Recognition of ribosomal protein uS11 by a helical minibinder

A tryptophan stood out from a strand of the target, offering a broad aromatic face and a ring nitrogen able to donate a hydrogen bond. The site around it combined threonines, tyrosines and leucines with several positively charged side chains. The target was small ribosomal subunit protein uS11 from unclassified Gammaproteobacteria, and its partner was a minibinder of 74 residues. Every structure and every judgement of binding here came from computation, not experiment.

Target sequence: MSDVIVHVYASFNNTLITVTDVKGNTLSWATAGGCGFRGSRKSTPFAGQVAAGKAIQKARELYGAESAEVRIYGPGPGRDASVRAVRDVVQITAIFDVTGIPFNGCRAPKQRRV

Starting binder sequence: SPEEAMLERMREHVERQIERHRRRGRDLRPFVELMEETKGDPDELRSVLRMFEEHLAPRDPNVRAFFEDLRAEQ

In silico complex, binder last:
Amino acid sequence: MSDVIVHVYASFNNTLITVTDVKGNTLSWATAGGCGFRGSRKSTPFAGQVAAGKAIQKARELYGAESAEVRIYGPGPGRDASVRAVRDVVQITAIFDVTGIPFNGCRAPKQRRV
Amino acid sequence: SPEEAMLERMREHVERQIERHRRRGRDLRPFVELMEETKGDPDELRSVLRMFEEHLAPRDPNVRAFFEDLRAEQ
């Protein structure tokens, strides 16, 4: 399959990268821990880069991935590094960053009617 | 140690469920790979299992079914 989705999940203890088809079936995955990073190094930009590269390269080699949509879940410092690692292997068609944006402080959405 | 014993039981539990699902013709390759990659690192097994349940099960029915069966055996 030529089109895949890359999911970048960052947590305090580990980073999980998954590559799925458009239906959500998991094709490949990697973690920072599985790449040999331990402790606080699991949350570094480089750890995320290595995990992302491993996962997408496996998807390309095993499933023929050619292009990817990237979805980022978490405010990790390795966001850009993970995207670059994916870009070096396949064509990125879209990036969706669902990571929380720093607040201006308290605000509430205004809804007049629906 | 008690922690090592609990993690060994967790590994045995996961392996049993992989075998049961394989007999049913289900492709659980992510879990087979997980068991191979975490042979020397039981804390990584626990960490990745939690991430699989949180992030993969909502989107992947085979993963969801695996966790439903794993939990039911407890």

The binder met the target mainly through its second and third helices. Its E33, L34 and F52 gathered around the tryptophan, W29, while its E33, E37 and E44 formed salt bridges with target K58, K54 and K42, respectively. In the loop after the third helix, binder R59 hydrogen-bonded to target Y9 and Y73, and binder D60 to target T26. Each design was made from the best one so far, called the parent, and compared with it. All replacements were in the binder.

As a result of L45F and V48T in the third helix, predicted affinity increased greatly. Position 45 had no lasting contact with the target before or after. At position 48, valine had rested against target T31, whereas threonine, similar in shape but bearing a hydroxyl, lay against target W29. Binder D60 also gained contact with target N25, while binder L34 and F52 lost touch with target W29 and L16, respectively. Neither replacement could be credited alone, and both were carried forward.

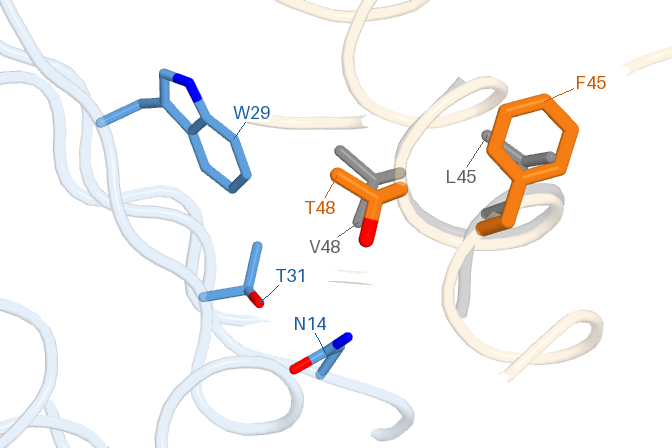
V48T and L45F are shown with target N14, W29 and T31, the old side chains in gray, the new in orange and the target residues in blue. Each close-up shows one of several predicted models, with close polar atoms joined by dashes; the text counts only contacts that most of the models share.

D27S and S47E in the binder were expected to leave affinity for the target about the same. Loop position 27 remained outside the interface. In the third helix, S47 had only grazed target N14, but the longer glutamate lay against it, hydrogen-bonded to it and formed a salt bridge with target K42. These contacts brought no net gain, perhaps because they barely repaid the cost of taking a charge out of water, or because D27S offset them. The parent was retained.

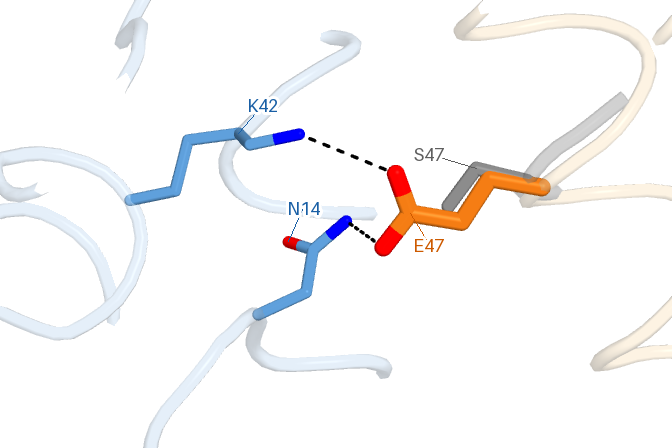
S47E is shown with target N14 and K42.

The binder was altered by H13L, F31L and S47E. Its modelled grip on the target was thereby tightened. E47 again engaged target N14 and K42, while neither new leucine made steady contact with the target. Among other shifts, binder L34 returned to target W29 and binder M51 reached target T31, although binder P30 lost a backbone hydrogen bond to the tryptophan. Since S47E had brought no gain alongside D27S, the leucines may have helped by adjusting how the helices sat together. This design became the parent.

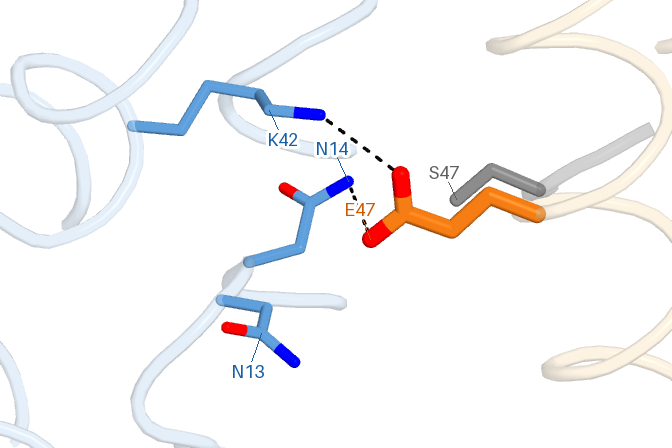
S47E is shown beside target N13, N14 and K42.

With Q17T and P61A, predicted affinity increased. Position 17, in the first helix, had no regular partner on the target in either form, and P61A removed only a faint contact with target N25. The contacts therefore did not explain the gain. Alanine might have suited the fourth helix better than proline, but its effect was not isolated. Both replacements passed into the new parent.

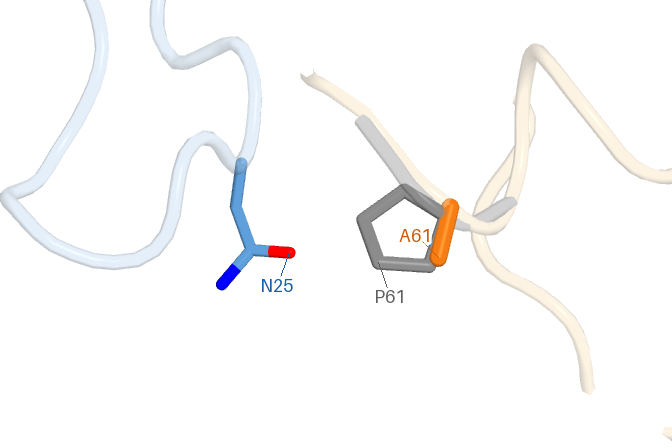
P61A is shown with target N25.

E47Y and R59Y were expected to lower affinity for the target sharply. The binder settled in a different pose. Where E47 had engaged target N14 and K42, the tyrosine lay against target Y9, L16 and Y73. R59 had rested on target H7 and hydrogen-bonded to Y9 and Y73, but its successor merely brushed target K23. The aromatic rings apparently could not hold the arrangement that the charged side chains had supported, and the design was dropped.

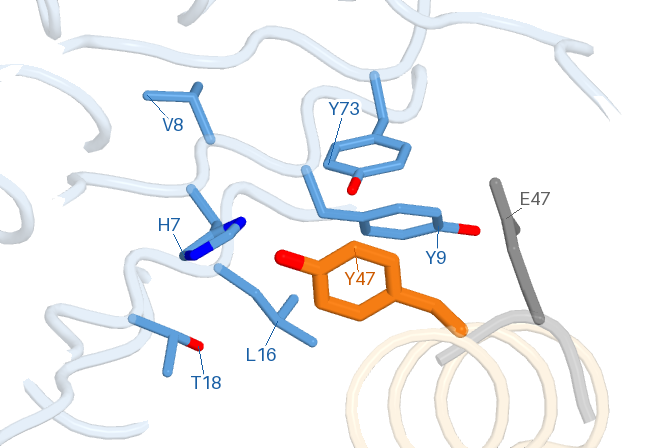
E47Y is shown with target Y9, L16 and Y73 among the residues drawn, the old binder laid onto the new pose.

The binder was altered by D41E and E44I, and its computed grip was loosened. Loop position 41 kept its salt bridge with target R38. E44 had hydrogen-bonded to target T31 and the backbone of G34 and paired with target K42, whereas isoleucine only leaned on target G33 and R38. Binder M51 also lost contact with target T31. The likeliest cause was that a hydrocarbon could not serve the polar groups that had surrounded the carboxylate. The parent stood.

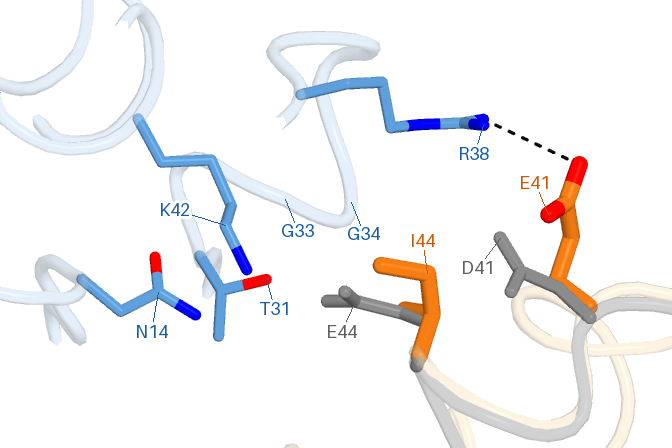
E44I and D41E are shown with target N14, T31, G33, G34, R38 and K42.

As a result of E37M, F52G and D60Q, predicted affinity fell steeply. The binder could no longer be placed reliably, so the new contacts were unknown. In the parent, E37 and F52 had both touched target W29, E37 had paired with target K54, and D60 had hydrogen-bonded to target T26. The design gave up charges and an aromatic ring and put a flexible glycine into a helix, any of which could have contributed. It was discarded.

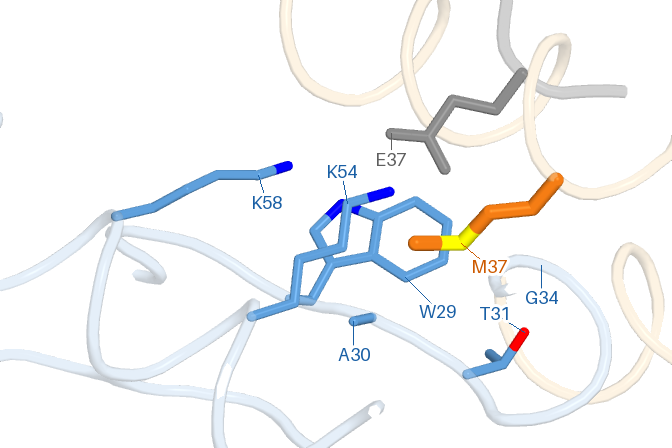
E37M is shown with target W29, K54, K58 and nearby residues.

P30E, E37I and E47N were expected to lower affinity greatly. No dependable binding geometry emerged. The parent's P30 had rested on target T26, and its E37 and E47 had formed salt bridges with target K54 and K42. Neither isoleucine nor asparagine could supply such a bridge, and a new acid at position 30 apparently did not compensate. None of the replacements was kept.

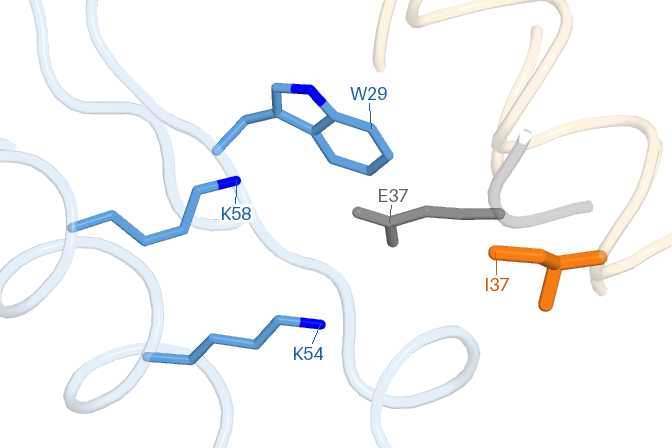
E37I is shown with target W29, K54 and K58, the variant laid onto the parent's pose.

The binder was altered by L34F and M51I. Its modelled grip was thereby much loosened. F34 touched target W29, as leucine had. M51 had stretched across target N14, L16 and T31, but isoleucine reached only L16, and binder E47 no longer nestled against target N14. A long, flexible side chain probably fitted these strands better than a shorter, branched one, though the added bulk at position 34 may also have mattered. The parent was unchanged.

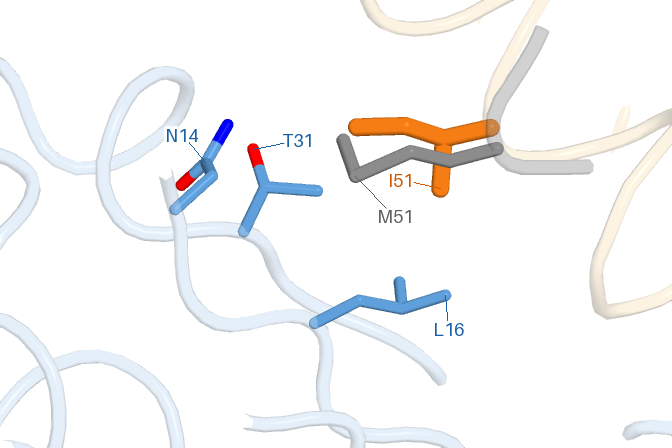
M51I is shown with target N14, L16 and T31.

Following E37L and T48M, predicted affinity decreased markedly. Both new side chains still lay against target W29, but leucine could not keep the salt bridge to target K54. Binder E44 also lost its hydrogen bond to target T31, and binder L56 its contact with target T26. More hydrocarbon around the tryptophan seemed a poor exchange for these interactions, and the design was set aside.

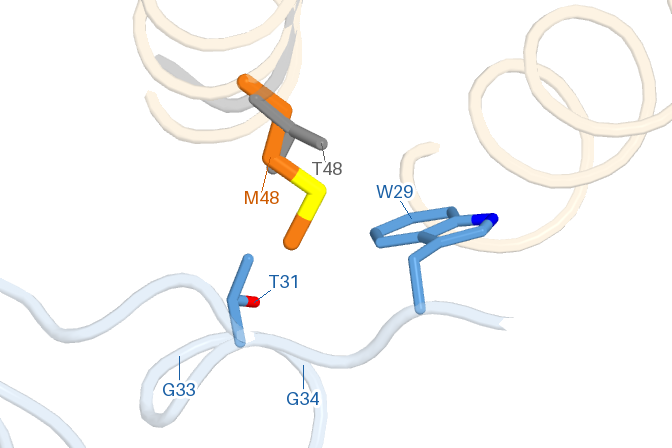
T48M is shown with target W29, T31, G33 and G34.

H55M, R59N and D60N were expected to weaken binding severely. M55 still touched target Y9 but lacked the histidine's contact with target L16 and its backbone hydrogen bond to Y9. N59 scarcely reached target Y9 and Y73, to which arginine had hydrogen-bonded. N60 held the side chain of target T26 but no longer its backbone. Farther away, binder E37 lost its bridge to target K54. The losses suggested that reach and charge mattered in this segment, and the parent was retained.

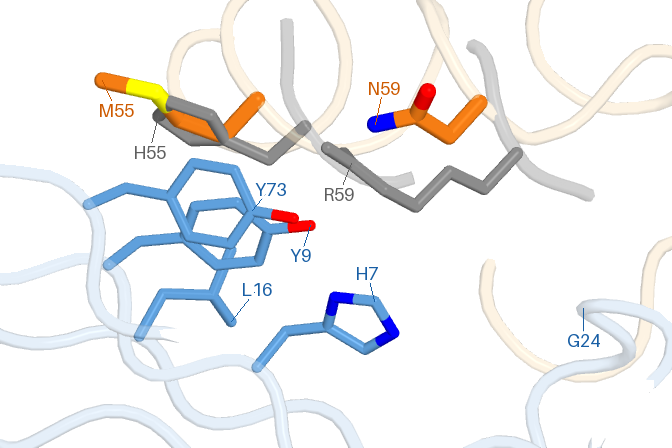
H55M and R59N are shown with target H7, Y9, L16, G24 and Y73.

The binder was altered by T48Q, R59S and D60Y. Its computed hold was greatly weakened, and its position on the target became uncertain. Serine was presumably too short to reach target Y9 and Y73 as R59 had, and tyrosine was unlikely to reproduce the hydrogen bonds of D60 to target T26. Glutamine also put a longer polar group where T48 had met target W29. The effects could not be separated, and nothing was carried forward.

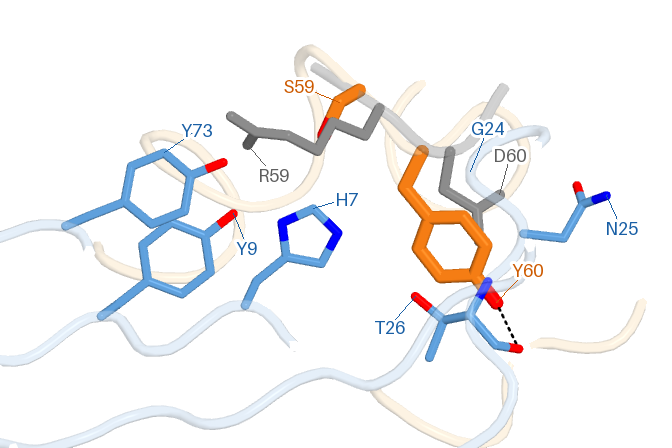
R59S and D60Y are shown with target H7, Y9, G24, N25, T26 and Y73.

As a result of D41A and E44V, predicted affinity dropped sharply. Alanine gave up the salt bridge to target R38, although binder D43 took it over. Valine stayed against target G33 but lost the glutamate's polar links to target T31, G34 and K42, and binder M51 again parted from T31. As with E44I, a nonpolar side chain seemed ill suited here, though both designs had also changed position 41. The parent remained in place.

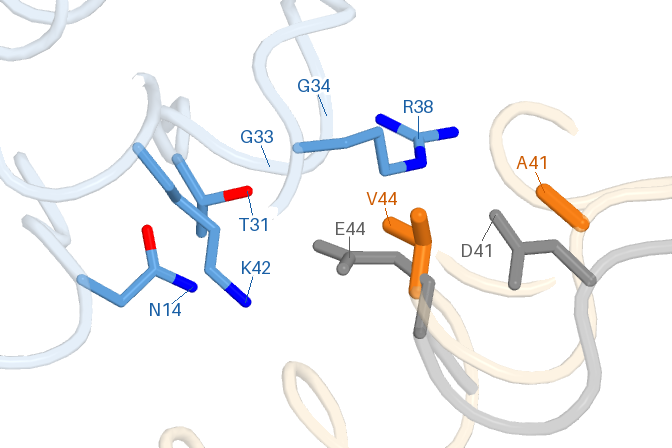
E44V and D41A are shown with target N14, T31, G33, G34, R38 and K42.

E33S, E44Q and F52R were expected to lower affinity by a wide margin. The complex had no trustworthy predicted arrangement. In the parent, E33 had hydrogen-bonded to target W29, F52 had lain against that ring, and E44 had paired with target K42. Each replacement made the binder more positive, which plausibly worked against a lysine-rich site and compounded the disturbance around the tryptophan. The design was not kept.

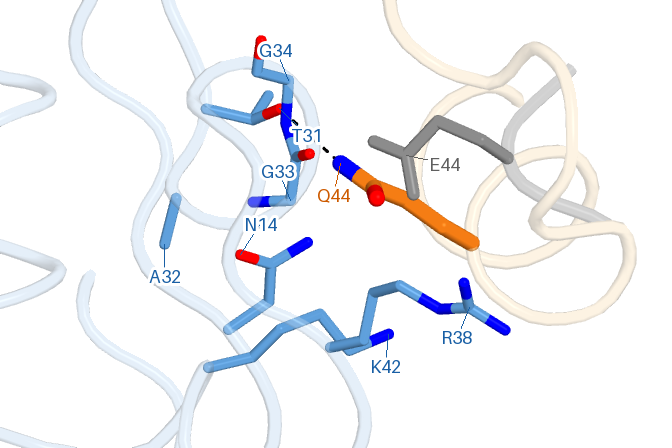
E44Q is shown with target T31, G33, G34, K42 and their neighbours.

The binder was altered by R29V, E37D and H55D, and its modelled grip was loosened considerably. Binder R29 had hydrogen-bonded to target Y63 and the backbone of target T26 and L27, whereas valine made no lasting contact. D37 kept its charge and still touched target W29, but the shorter acid did not pair with target K54. D55 preserved the contacts with target Y9 while losing target L16. Lost reach was a plausible common cause, and the parent stood.

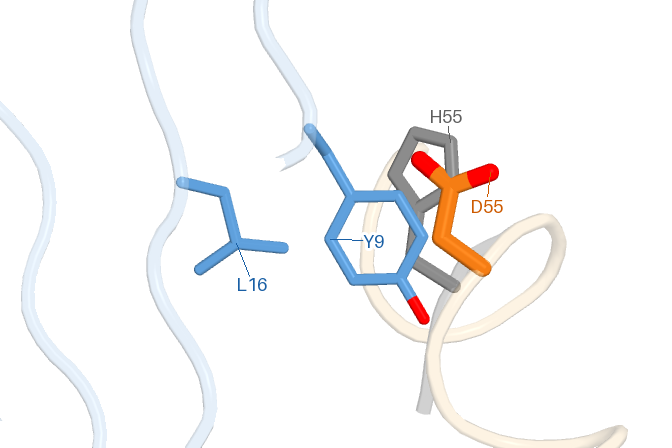
H55D is shown with target Y9 and L16.

With E47D and R59V, predicted affinity decreased greatly. No binding mode could be assigned with confidence. Aspartate may have fallen short of target N14 and K42, the partners of E47, and valine had no side-chain donor to offer target Y9 and Y73. Because earlier parents had docked with only a serine at position 47, the loss of arginine was the stronger suspect. Both replacements were dropped.

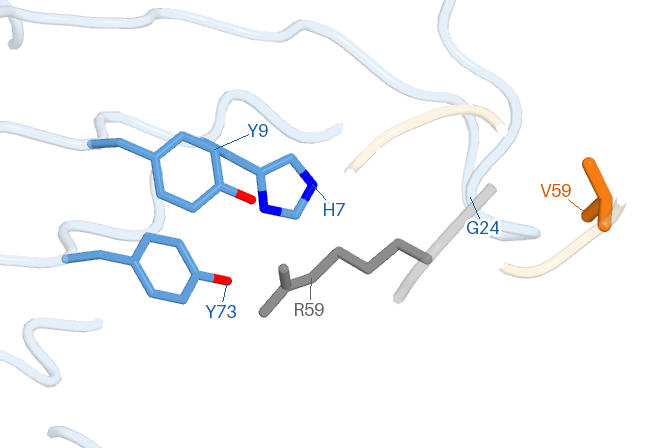
R59V is shown with target H7, Y9, G24 and Y73, the variant laid onto the parent's pose.

P30I and E47S were expected to reduce affinity steeply. The binder found no well-defined seat on the target. Serine restored a side chain that had once hardly reached target N14 and could form no salt bridge with target K42, while isoleucine replaced the proline resting on target T26. Since S47 had allowed docking before, the isoleucine or the combination may have been responsible. The parent was kept.

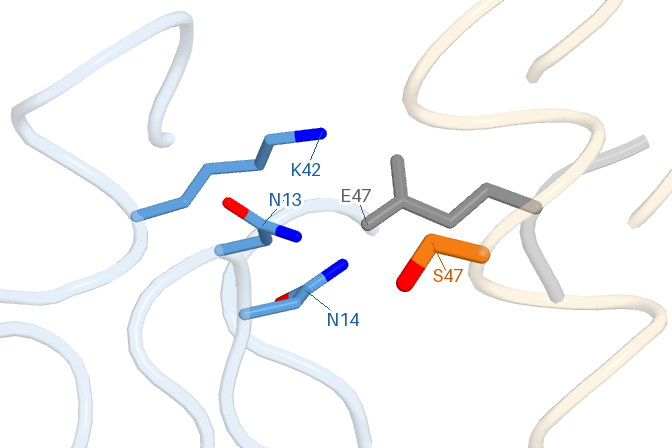
E47S is shown with target N13, N14 and K42, the variant laid onto the parent's pose.

The binder was altered by P30L and T48S. Its predicted grip was thereby much loosened, and no reliable placement remained. Leucine may have been too bulky for the spot that proline had occupied against target T26. Serine lacked the methyl group of T48 and may have offered target W29 too little surface. Neither explanation was tested alone, and the design was discarded.

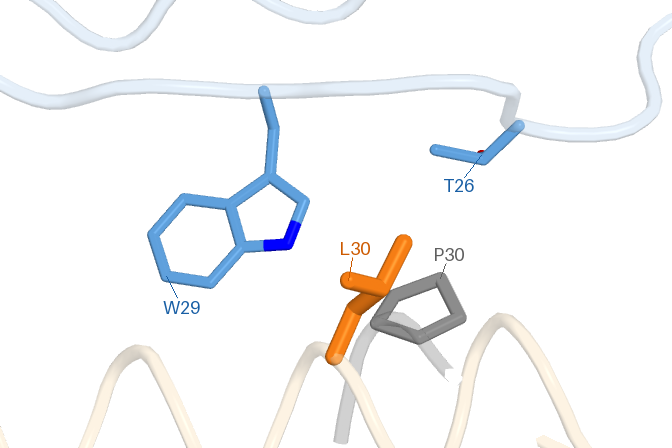
P30L is shown with target T26 and W29.

As a result of L28V, P30V and K39E, predicted affinity increased. V30 rested on target T26 as proline had, loop positions 28 and 39 stayed clear of steady contact, and binder L34 lost touch with target W29. The contacts thus offered no clear reason for the gain. Compact valine may have fitted where glutamate, isoleucine and leucine had not, although each of those came with other replacements, and K39E may have improved the overall charge match. This design became the parent.

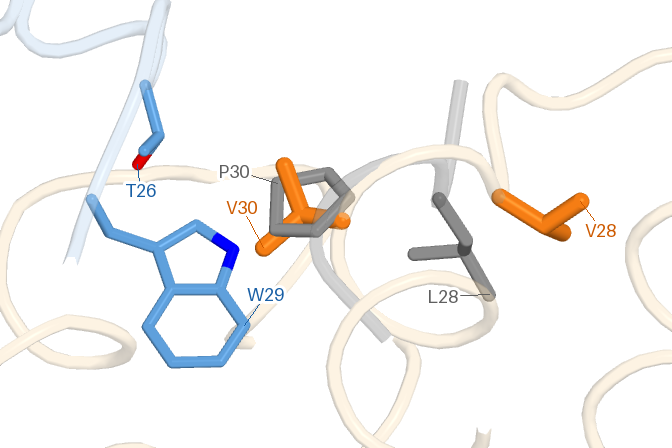
P30V and L28V are shown with target T26 and W29.

That design was the best overall, with a confidently modelled interface and a predicted affinity far above that of the starting binder. It carried H13L, Q17T, L28V, P30V, F31L, K39E, L45F, S47E, V48T and P61A.

Final binder sequence: SPEEAMLERMRELVERTIERHRRRGRDVRVLVELMEETEGDPDEFRETLRMFEEHLAPRDANVRAFFEDLRAEQ

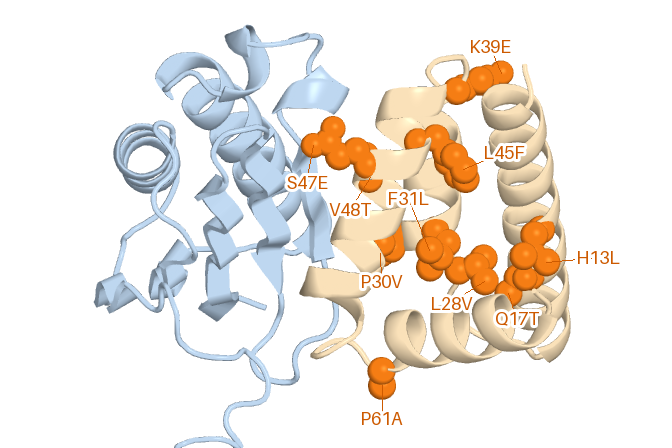
The whole final complex is shown with the target in pale blue, the binder in pale orange and the side chains that differ from the start as orange spheres.

The predictions favored a binder that surrounded target W29 with a mixed surface, made of E33, E37, T48 and the aromatic F52. They favored full-length glutamates opposite the target's lysines, with binder E33 facing K58, E37 facing K54, and E44 and E47 facing K42. Across the target's strands, the preferred binder residues were a flexible M51, a histidine ring at 55 and a nonpolar L56. Long arginines at binder positions 29 and 59 supplied hydrogen bonds to the target's tyrosines, while D60 and a compact valine or proline at 30 met target T26.

Because replacements came in groups, these preferences were inferences. The predictions went against designs that shortened or neutralized the interface glutamates, gave up either arginine, D60 or F52, or added hydrophobic bulk beside the tryptophan. They favored keeping that polar network whole, making only modest changes of size at positions 30 and 48, and varying residues outside the interface, as every improved design had done.